The target is an ABM domain-containing protein from Myxococcota.

Target sequence: MANMVIAVYRPREGHEARLLEVVREHVPALRRLGLATARPPVVLRAKDGSLLEIFEWVSAEAVEKAHHHPEVQKLWARFEEVCEWTPLGALEEAKVPFSHFDLVEF

Starting nanobody, numbered sequentially along the chain: QVQLVESGGGLVQAGGSLRLSCAASGRTSSILTMGWFRQAQGKEREFVATITRSGSSTYYTNSVKGRFTISRDDATNTVYLQMNSLKPEDTAIYYCAAANWAGPLNALKPEFVLYWGQGTQVTVSS

The predicted pose of the binder on its target:
Amino acid sequence: MANMVIAVYRPREGHEARLLEVVREHVPALRRLGLATARPPVVLRAKDGSLLEIFEWVSAEAVEKAHHHPEVQKLWARFEEVCEWTPLGALEEAKVPFSHFDLVEF
Amino acid sequence: QVQLVESGGGLVQAGGSLRLSCAASGRTSSILTMGWFRQAQGKEREFVATITRSGSSTYYTNSVKGRFTISRDDATNTVYLQMNSLKPEDTAIYYCAAANWAGPLNALKPEFVLYWGQGTQVTVSS
């Protein structure tokens, strides 16, 4: 069963442009590998500069495969260089209803 | 809601072995990762080991590599931590953890955990 996720990436200081490059490549790479669905991702920018990527895995098994897929591991290493994963709840936007974000388009 | 129940803790002499168990029940279909954290008195809760849902990938903190083995019984939704060659510095409360983590296993942090067990004490005497 497919599942929607929200990933939150807080860019390391000075790596904001690099993070955007990695995010641009992320879902397309997962789709090419058969791990993400054809549903287009939504990418948002929070006030603190964090990016939110909303996308859909084809299944829980796809997530399983990602954990040991060499191409995904390389992609995750690039994320680790340019950002930290953070909980959604750490964003100020998570504290109020009707939060506004900037849309990021590639 | 997911409930995690640990068992298998206790007192053991240095060099000995223990096997911890964590049974998951409830709405477990969303759980992508399970694992173990530990907290020694006066210290932060620290990562020990993780395993993916089907058991295909595992990751261990450096201080336990080669001594601890995490495994999973899919039929019973139970995760095990086989702890061999135990040392006094392994003394801690061991917590079972469940998360829907979809990133590198080495980056799982306590603040990403959705469900915690109550903890089981492991005491290793010299």
């Amino acid at each position: 069963m497919a599942n929607m996720v929200i990933a939150v990436y807080r860019p390391r200081e000075g790596h904001e442009a690099r993070l955007l490059e990695v995010v641009r490549e992320h879902v397309p790479a997962l789709r090419r590998l058969g791990l993400a669905t054809a549903r287009p991702p939504v990418v948002l920018r929070a006030k603190d500069g964090s990016l939110l990527e909303i996308f859909e895995w084809v299944s829980a098994e796809a997530v399983e495969k990602a954990h040991h897929h060499p191409e995904v591991q390389k992609l995750w290493a690039r994320f680790e260089e340019v950002c930290e994963w953070t909980p959604l709840g750490a964003l100020e936007e998570a504290k109020v209803p009707f939060s506004h974000f900037d849309l990021v388009e590639f | 809601q997911v409930q995690l129940v640990e068992s298998g803790g206790g007192l053991v002499q240095a060099g000995g072995s223990l096997r911890l168990s964590c049974a998951a029940s409830g709405r477990t279909s969303s759980i992508l990762t399970m694992g173990w954290f530990r907290q020694a008195q006066g210290k932060e809760r620290e990562f020990v080991a993780t395993i993916t849902r089907s058991g295909s990938s595992t990751y261990y903190t450096n201080s336990v590599k080669g001594r601890f083995t995490i495994s999973r019984d899919d039929a019973t939704n139970t995760v095990y931590l086989q702890m061999n060659s135990l040392k006094p510095e392994d003394t801690a409360i061991y917590y079972c953890a469940a998360a829907n983590w979809a990133g590198p296993l080495n980056a799982l942090k306590p603040e990403f955990v959705l469900y915690w067990g109550q903890g089981t004490q492991v005491t290793v005497s010299s």

Every structure described here, and every gain, loss or lack of change in binding, is computed rather than measured.

## Mutant 1: P104N+L105Q

P104N+L105Q is predicted to be strongly deleterious. In the starting nanobody, which is the first template, CDR3 residue P104 rests against target W76, E80 and W85, and L105 against target H67. The mutant has no reliable binding pose. Polar amides probably suit this largely aromatic surface poorly, although the two mutations cannot be judged separately.

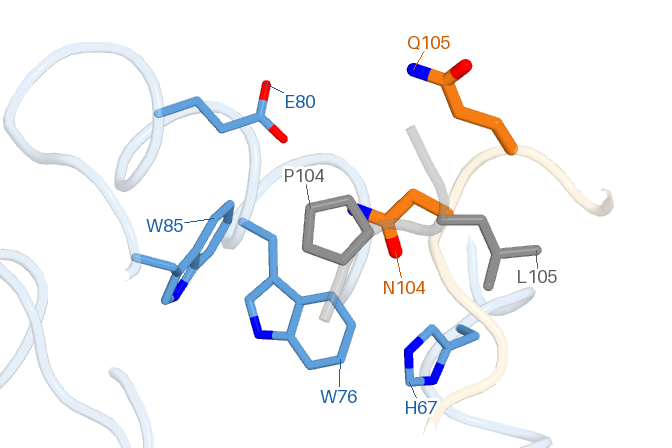
P104N+L105Q near target H67, W76, E80 and W85, with old side chains in gray, new ones in orange and target residues in blue. Each close-up shows one of several predicted models, with close polar atoms joined by dashes; a bond that most other predictions lack is treated as absent in the text.

## Mutant 2: T52H

With T52H, predicted affinity decreases sharply. In the template, T52 of CDR2 hydrogen-bonds to target E64 and lies against target H67. The mutant cannot be placed with confidence, which suggests that the larger imidazole ring is hard to accommodate in these surroundings.

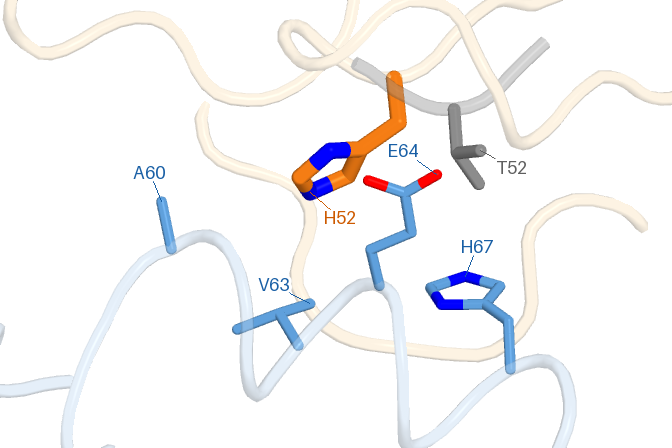
T52H beside target A60, V63, E64 and H67.

## Mutant 3: S54G+S57L+G103S

Predicted binding is greatly reduced by S54G+S57L+G103S. Binder S54 hydrogen-bonds to target E64 through both backbone and side chain, binder S57 only grazes the target, and the G103 backbone bonds to target H67. No dependable pose emerges for the mutant. Removing the hydroxyl at 54 and adding a side chain at 103 are both plausible causes.

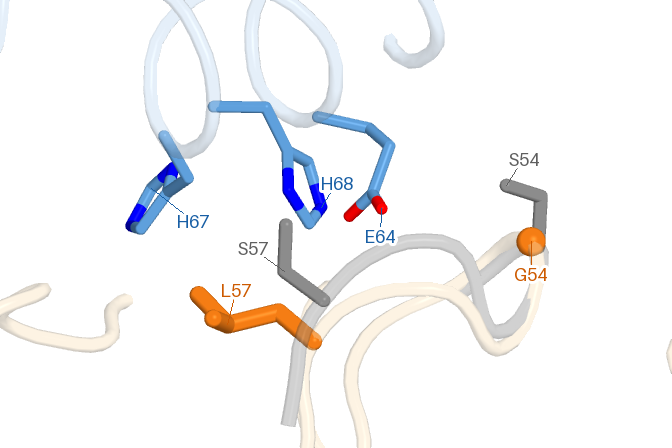
S57L and S54G with target E64, H67 and H68.

## Mutant 4: F112I

F112I is expected to hurt considerably. The ring of CDR3 residue F112 covers target W85, T86 and P87, where a strand runs into a loop. Isoleucine keeps the position hydrophobic, yet the pose becomes uncertain, so side-chain shape and reach seem to matter too.

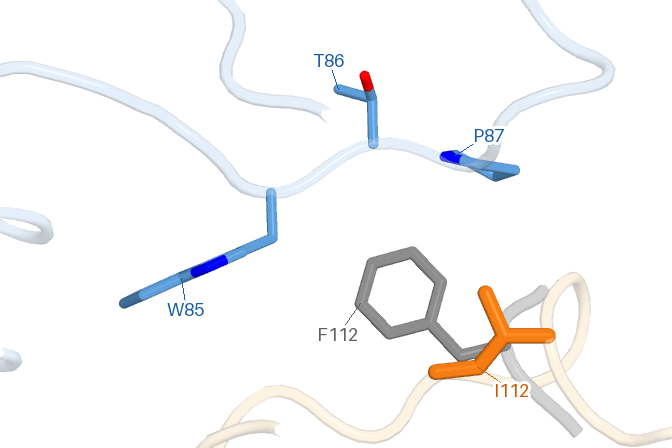
F112I next to target W85, T86 and P87.

## Mutant 5: A102D

A102D is predicted to be strongly beneficial, and this mutant becomes the template. In CDR3, A102 touches target W57 and V63. Aspartate retains both contacts and adds a hydrogen bond to W57, whose indole NH is a natural donor for a carboxylate. The backbone of binder W101 also gains a bond to target H67, while binder E111 leaves target P87. The added hydrogen bonds probably anchor the loop more precisely.

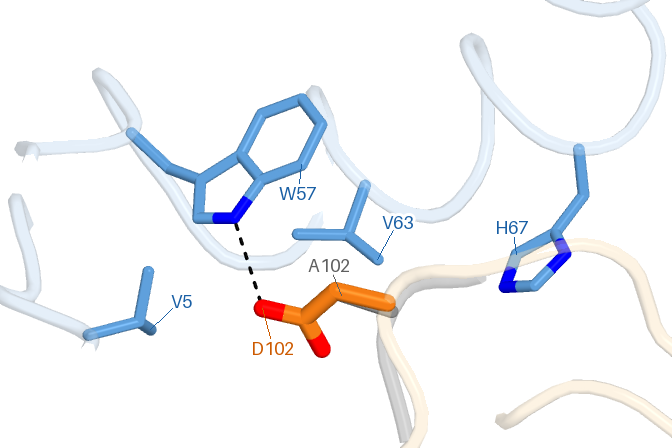
A102D among target V5, W57, V63 and H67.

## Mutant 6: L32M+G103S+K109A

For L32M+G103S+K109A, predicted affinity decreases steeply. In the template, L32 of CDR1 contacts target V63, G103 bonds to target H67, and K109 lies just within reach of target E84. The mutant has no trustworthy pose. G103S is shared with mutant 3, making it a suspect, though neither mutant isolates it.

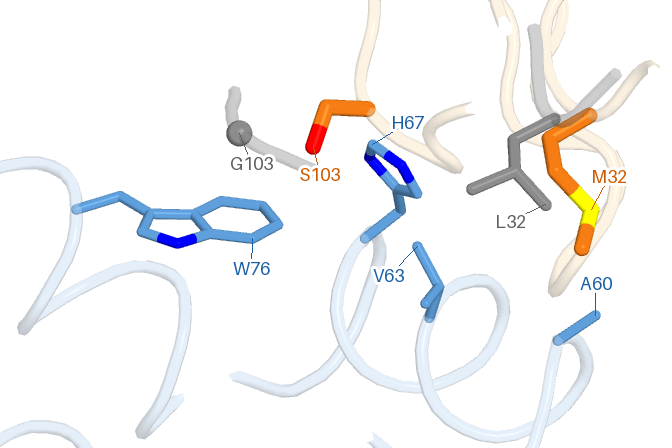
G103S and L32M, overlaid on the template's pose, with target A60, V63, H67 and W76.

## Mutant 7: G55E+G103D

G55E+G103D greatly reduces predicted binding. Binder G55 sits at the edge of target E64, where another carboxylate could be repelled. At binder position 103, a side chain may disturb the close backbone approach to target H67, as serine may have done. Without a reliable mutant pose, both explanations remain tentative.

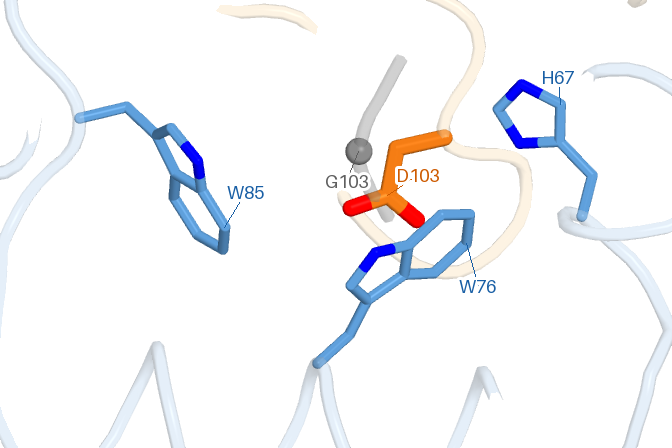
G103D, overlaid on the template's pose, with target H67, W76 and W85.

## Mutant 8: T33L+F112L

T33L+F112L is expected to hurt. Binder T33 brushes target H67, whereas L33 makes no consistent contact. L112 still reaches target W85, T86 and P87, but in CDR2, S54 and S56 lose their packing against target E64, and S56 its backbone bond as well. Leucine may be an imperfect substitute for the aromatic ring, although either mutation could be responsible.

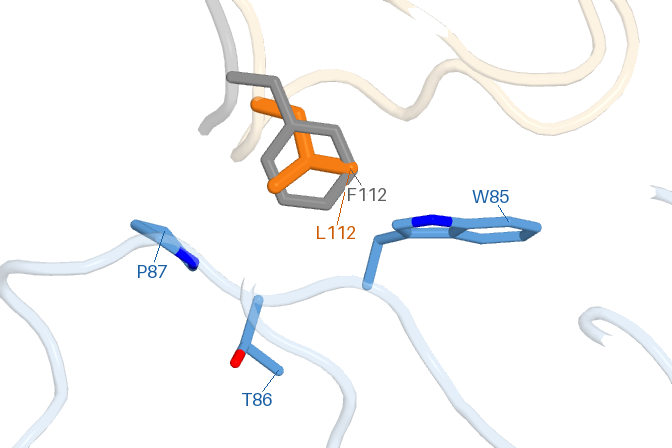
F112L against target W85, T86 and P87.

## Mutant 9: S57L+F112G

Predicted affinity decreases with S57L+F112G. Binder L57 settles against target H67 and H68, which serine hardly reached, but G112 gives up the contacts with target W85, T86 and P87. Binder S56 trades some of its hold on target E64 for a bond to H68, and E111 returns to target P87. The loss of the phenyl ring probably outweighs these gains.

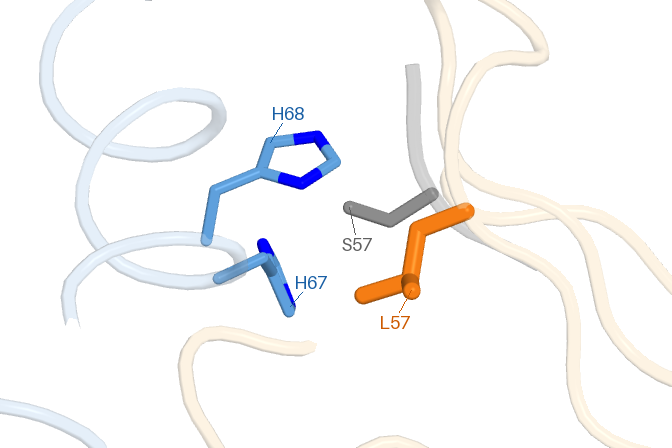
S57L beside target H67 and H68.

## Mutant 10: S56R+N106R

Predicted binding is improved by S56R+N106R, and both mutations join A102D in the template. In CDR3, the hydrogen bond from N106 to target E80 gives way to an arginine salt bridge with added packing, and binder K109 gains a salt bridge to target E84. In CDR2, R56 drops the serine's bonds to target E64 and leans on H68. Positive charge plausibly complements this acidic surface, but neither arginine is tested alone.

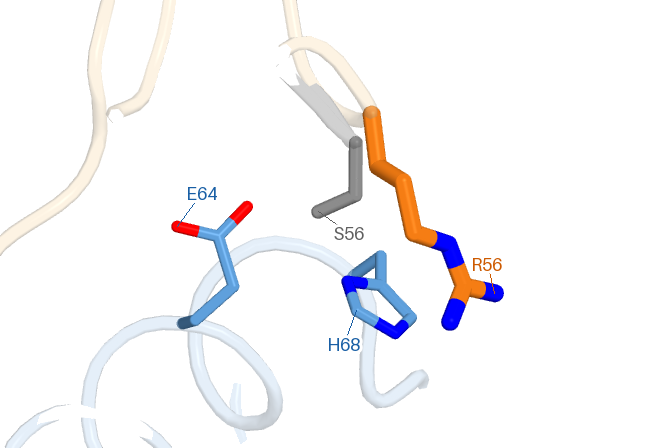
S56R with target E64 and H68.

## Mutant 11: T52H

On the updated template, T52H is predicted to be deleterious. Histidine touches target E64 but lacks the threonine's hydrogen bond to it and its contact with target H67. Binder S54 also stops packing against E64. New contacts from binder L32 to target A60, and from S57 to target E64 and H68, apparently do not compensate.

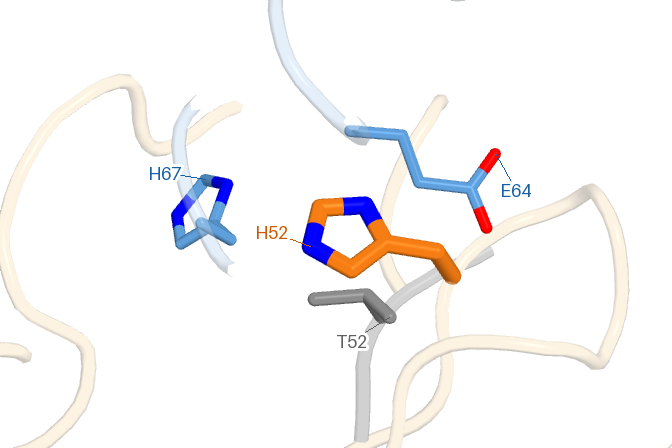
T52H next to target E64 and H67.

## Mutant 12: R53W+R56G+D102G

R53W+R56G+D102G causes a large decrease in predicted affinity. Binder position 53 stays marginal to target E64 with either side chain. G56 loses the packing against target H68, and G102 loses the hydrogen bond to target W57 and close contact with W57 and V63. The bond from binder W101 to target H67 disappears too. Given mutant 5, removing D102 is likely a major cause.

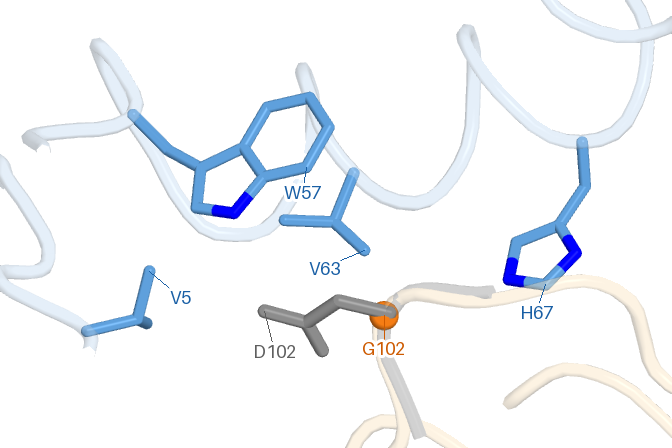
D102G among target V5, W57, V63 and H67.

## Mutant 13: S54P+S57F+F112P

S54P+S57F+F112P is expected to hurt severely. P54 still touches target E64, but proline has neither a hydroxyl nor a backbone NH, and the serine's hydrogen bonds vanish. Binder F57 gains contact with target H68, while P112 no longer engages target W85, T86 and P87. The new aromatic contact seems a poor exchange for losses in both CDR2 and CDR3.

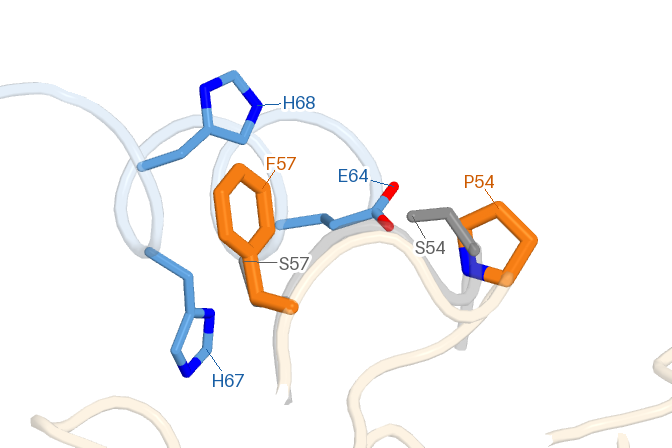
S57F and S54P near target E64, H67 and H68.

## Mutant 14: L32D+T52H

With L32D+T52H, predicted binding is reduced. D32 loses the leucine's hydrophobic contact with target V63. Here H52 keeps a hydrogen bond to target E64 and lies against E64 and H67, but the backbones of binder W101 and G103 no longer bond to H67. Mutations in CDR1 and CDR2 may thus exact their cost partly through CDR3.

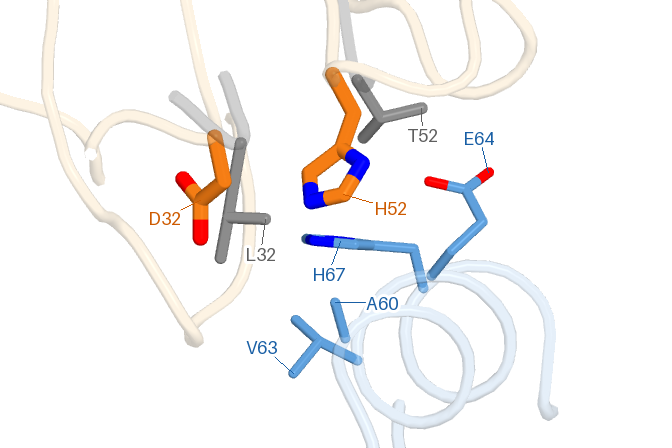
T52H and L32D with target A60, V63, E64 and H67.

## Mutant 15: I31T+T52H

I31T+T52H is predicted to be highly deleterious. H52 contacts target V63 and H67 without the threonine's bond to E64, and binder W101 loses its backbone bond to H67. CDR1 position 31 has no persistent target contact before or after, so the contacts do not clearly explain why the penalty exceeds that of T52H alone on this template.

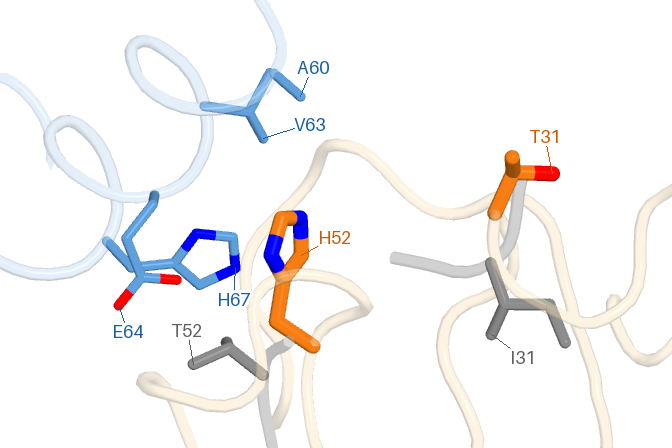
T52H and I31T with target A60, V63, E64 and H67.

## Mutant 16: T33L+T52H+A99F

Predicted affinity increases with T33L+T52H+A99F, and all three mutations enter the template. H52 now rests against target E64 and H67, and its hydrogen bond goes to H67, where threonine's went to E64. Binder S57 gains packing and both backbone and side-chain bonds with E64, while S54 loses packing against E64, and D102 against target V63.

L33 only skims target H67, and CDR3 position 99 makes no lasting target contact as either residue. Since T52H alone is predicted to hurt the same template, one or both of its partners probably act indirectly, perhaps by reshaping the binder around the histidine.

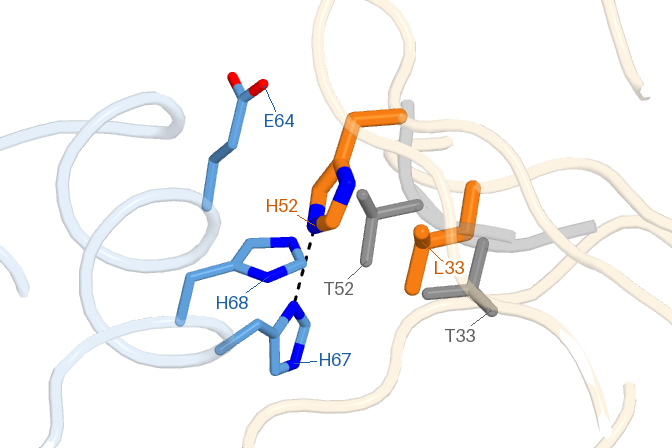
T52H and T33L near target E64, H67 and H68.

## Mutant 17: L32A

L32A leaves predicted binding essentially unchanged, and the template keeps its leucine. Alanine no longer reaches target V63, but binder D102 regains contact with that residue. This exchange may explain why the larger side chain appears dispensable.

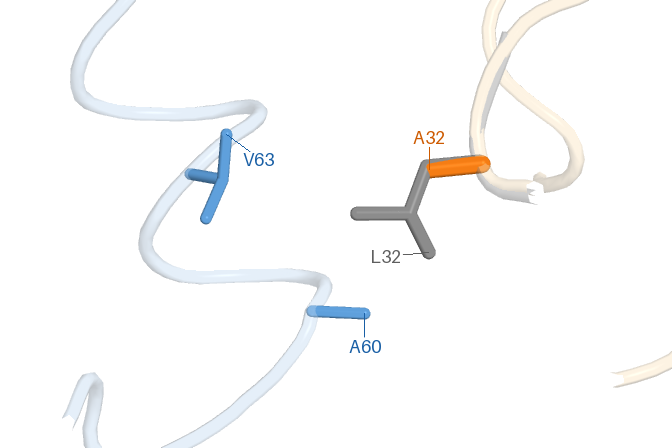
L32A beside target A60 and V63.

## Mutant 18: L32E+H52I+S54H

L32E+H52I+S54H sharply reduces predicted binding. E32 touches target A60 in place of V63, I52 keeps contact with target E64 but loses H67, and H54 forfeits the serine's bond to E64. The bonds from binder G103 to target H67 and from R106 to target Q73 also go. Binder S57 and Y59 gain bonds to target H68, and Y59 meets H67, but these seem unable to replace the lost network.

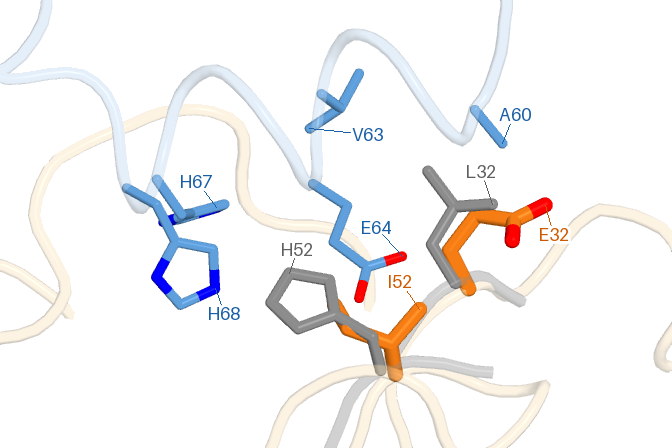
H52I and L32E with target A60, V63, E64, H67 and H68.

## The final design and what the predictions favor

The best design is mutant 16, which carries T33L+T52H+S56R+A99F+A102D+N106R. Its predicted binding is greatly improved over the starting nanobody, and its interface is modelled with confidence.

Final sequence: QVQLVESGGGLVQAGGSLRLSCAASGRTSSILLMGWFRQAQGKEREFVATIHRSGRSTYYTNSVKGRFTISRDDATNTVYLQMNSLKPEDTAIYYCAAFNWDGPLRALKPEFVLYWGQGTQVTVSS

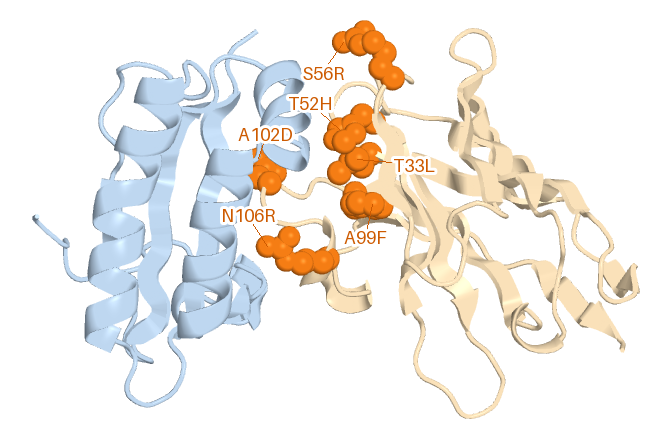
The whole final complex, with the target in pale blue, the binder in pale orange and side chains that differ from the start as orange spheres.

In CDR3, the predictions favor aspartate at 102, hydrogen-bonded to target W57, the only gain traced to a single mutation. They also favor keeping glycine at 103, the nonpolar P104 and L105, and aromatic rings at 101 and 112 against target W85. Positive side chains at 106 and 109 pair with target E80 and E84.

In CDR2, the predictions favor hydrogen-bonding side chains facing the target helix that bears E64 and H67. Binder S54 and S57 bond to E64, and R56 forms a salt bridge with it in the final model. Position 52 does better with threonine than histidine, except when L33 and F99 accompany the histidine. In CDR1, position 32 accepts leucine or alanine, though both mutants with an acid there fare worse.

The predictions argue against replacing F112 or removing the D102 side chain. On the evidence of combined mutations, they also discourage adding a side chain at 103, placing polar amides at 104 and 105, and giving up the hydroxyl at 54.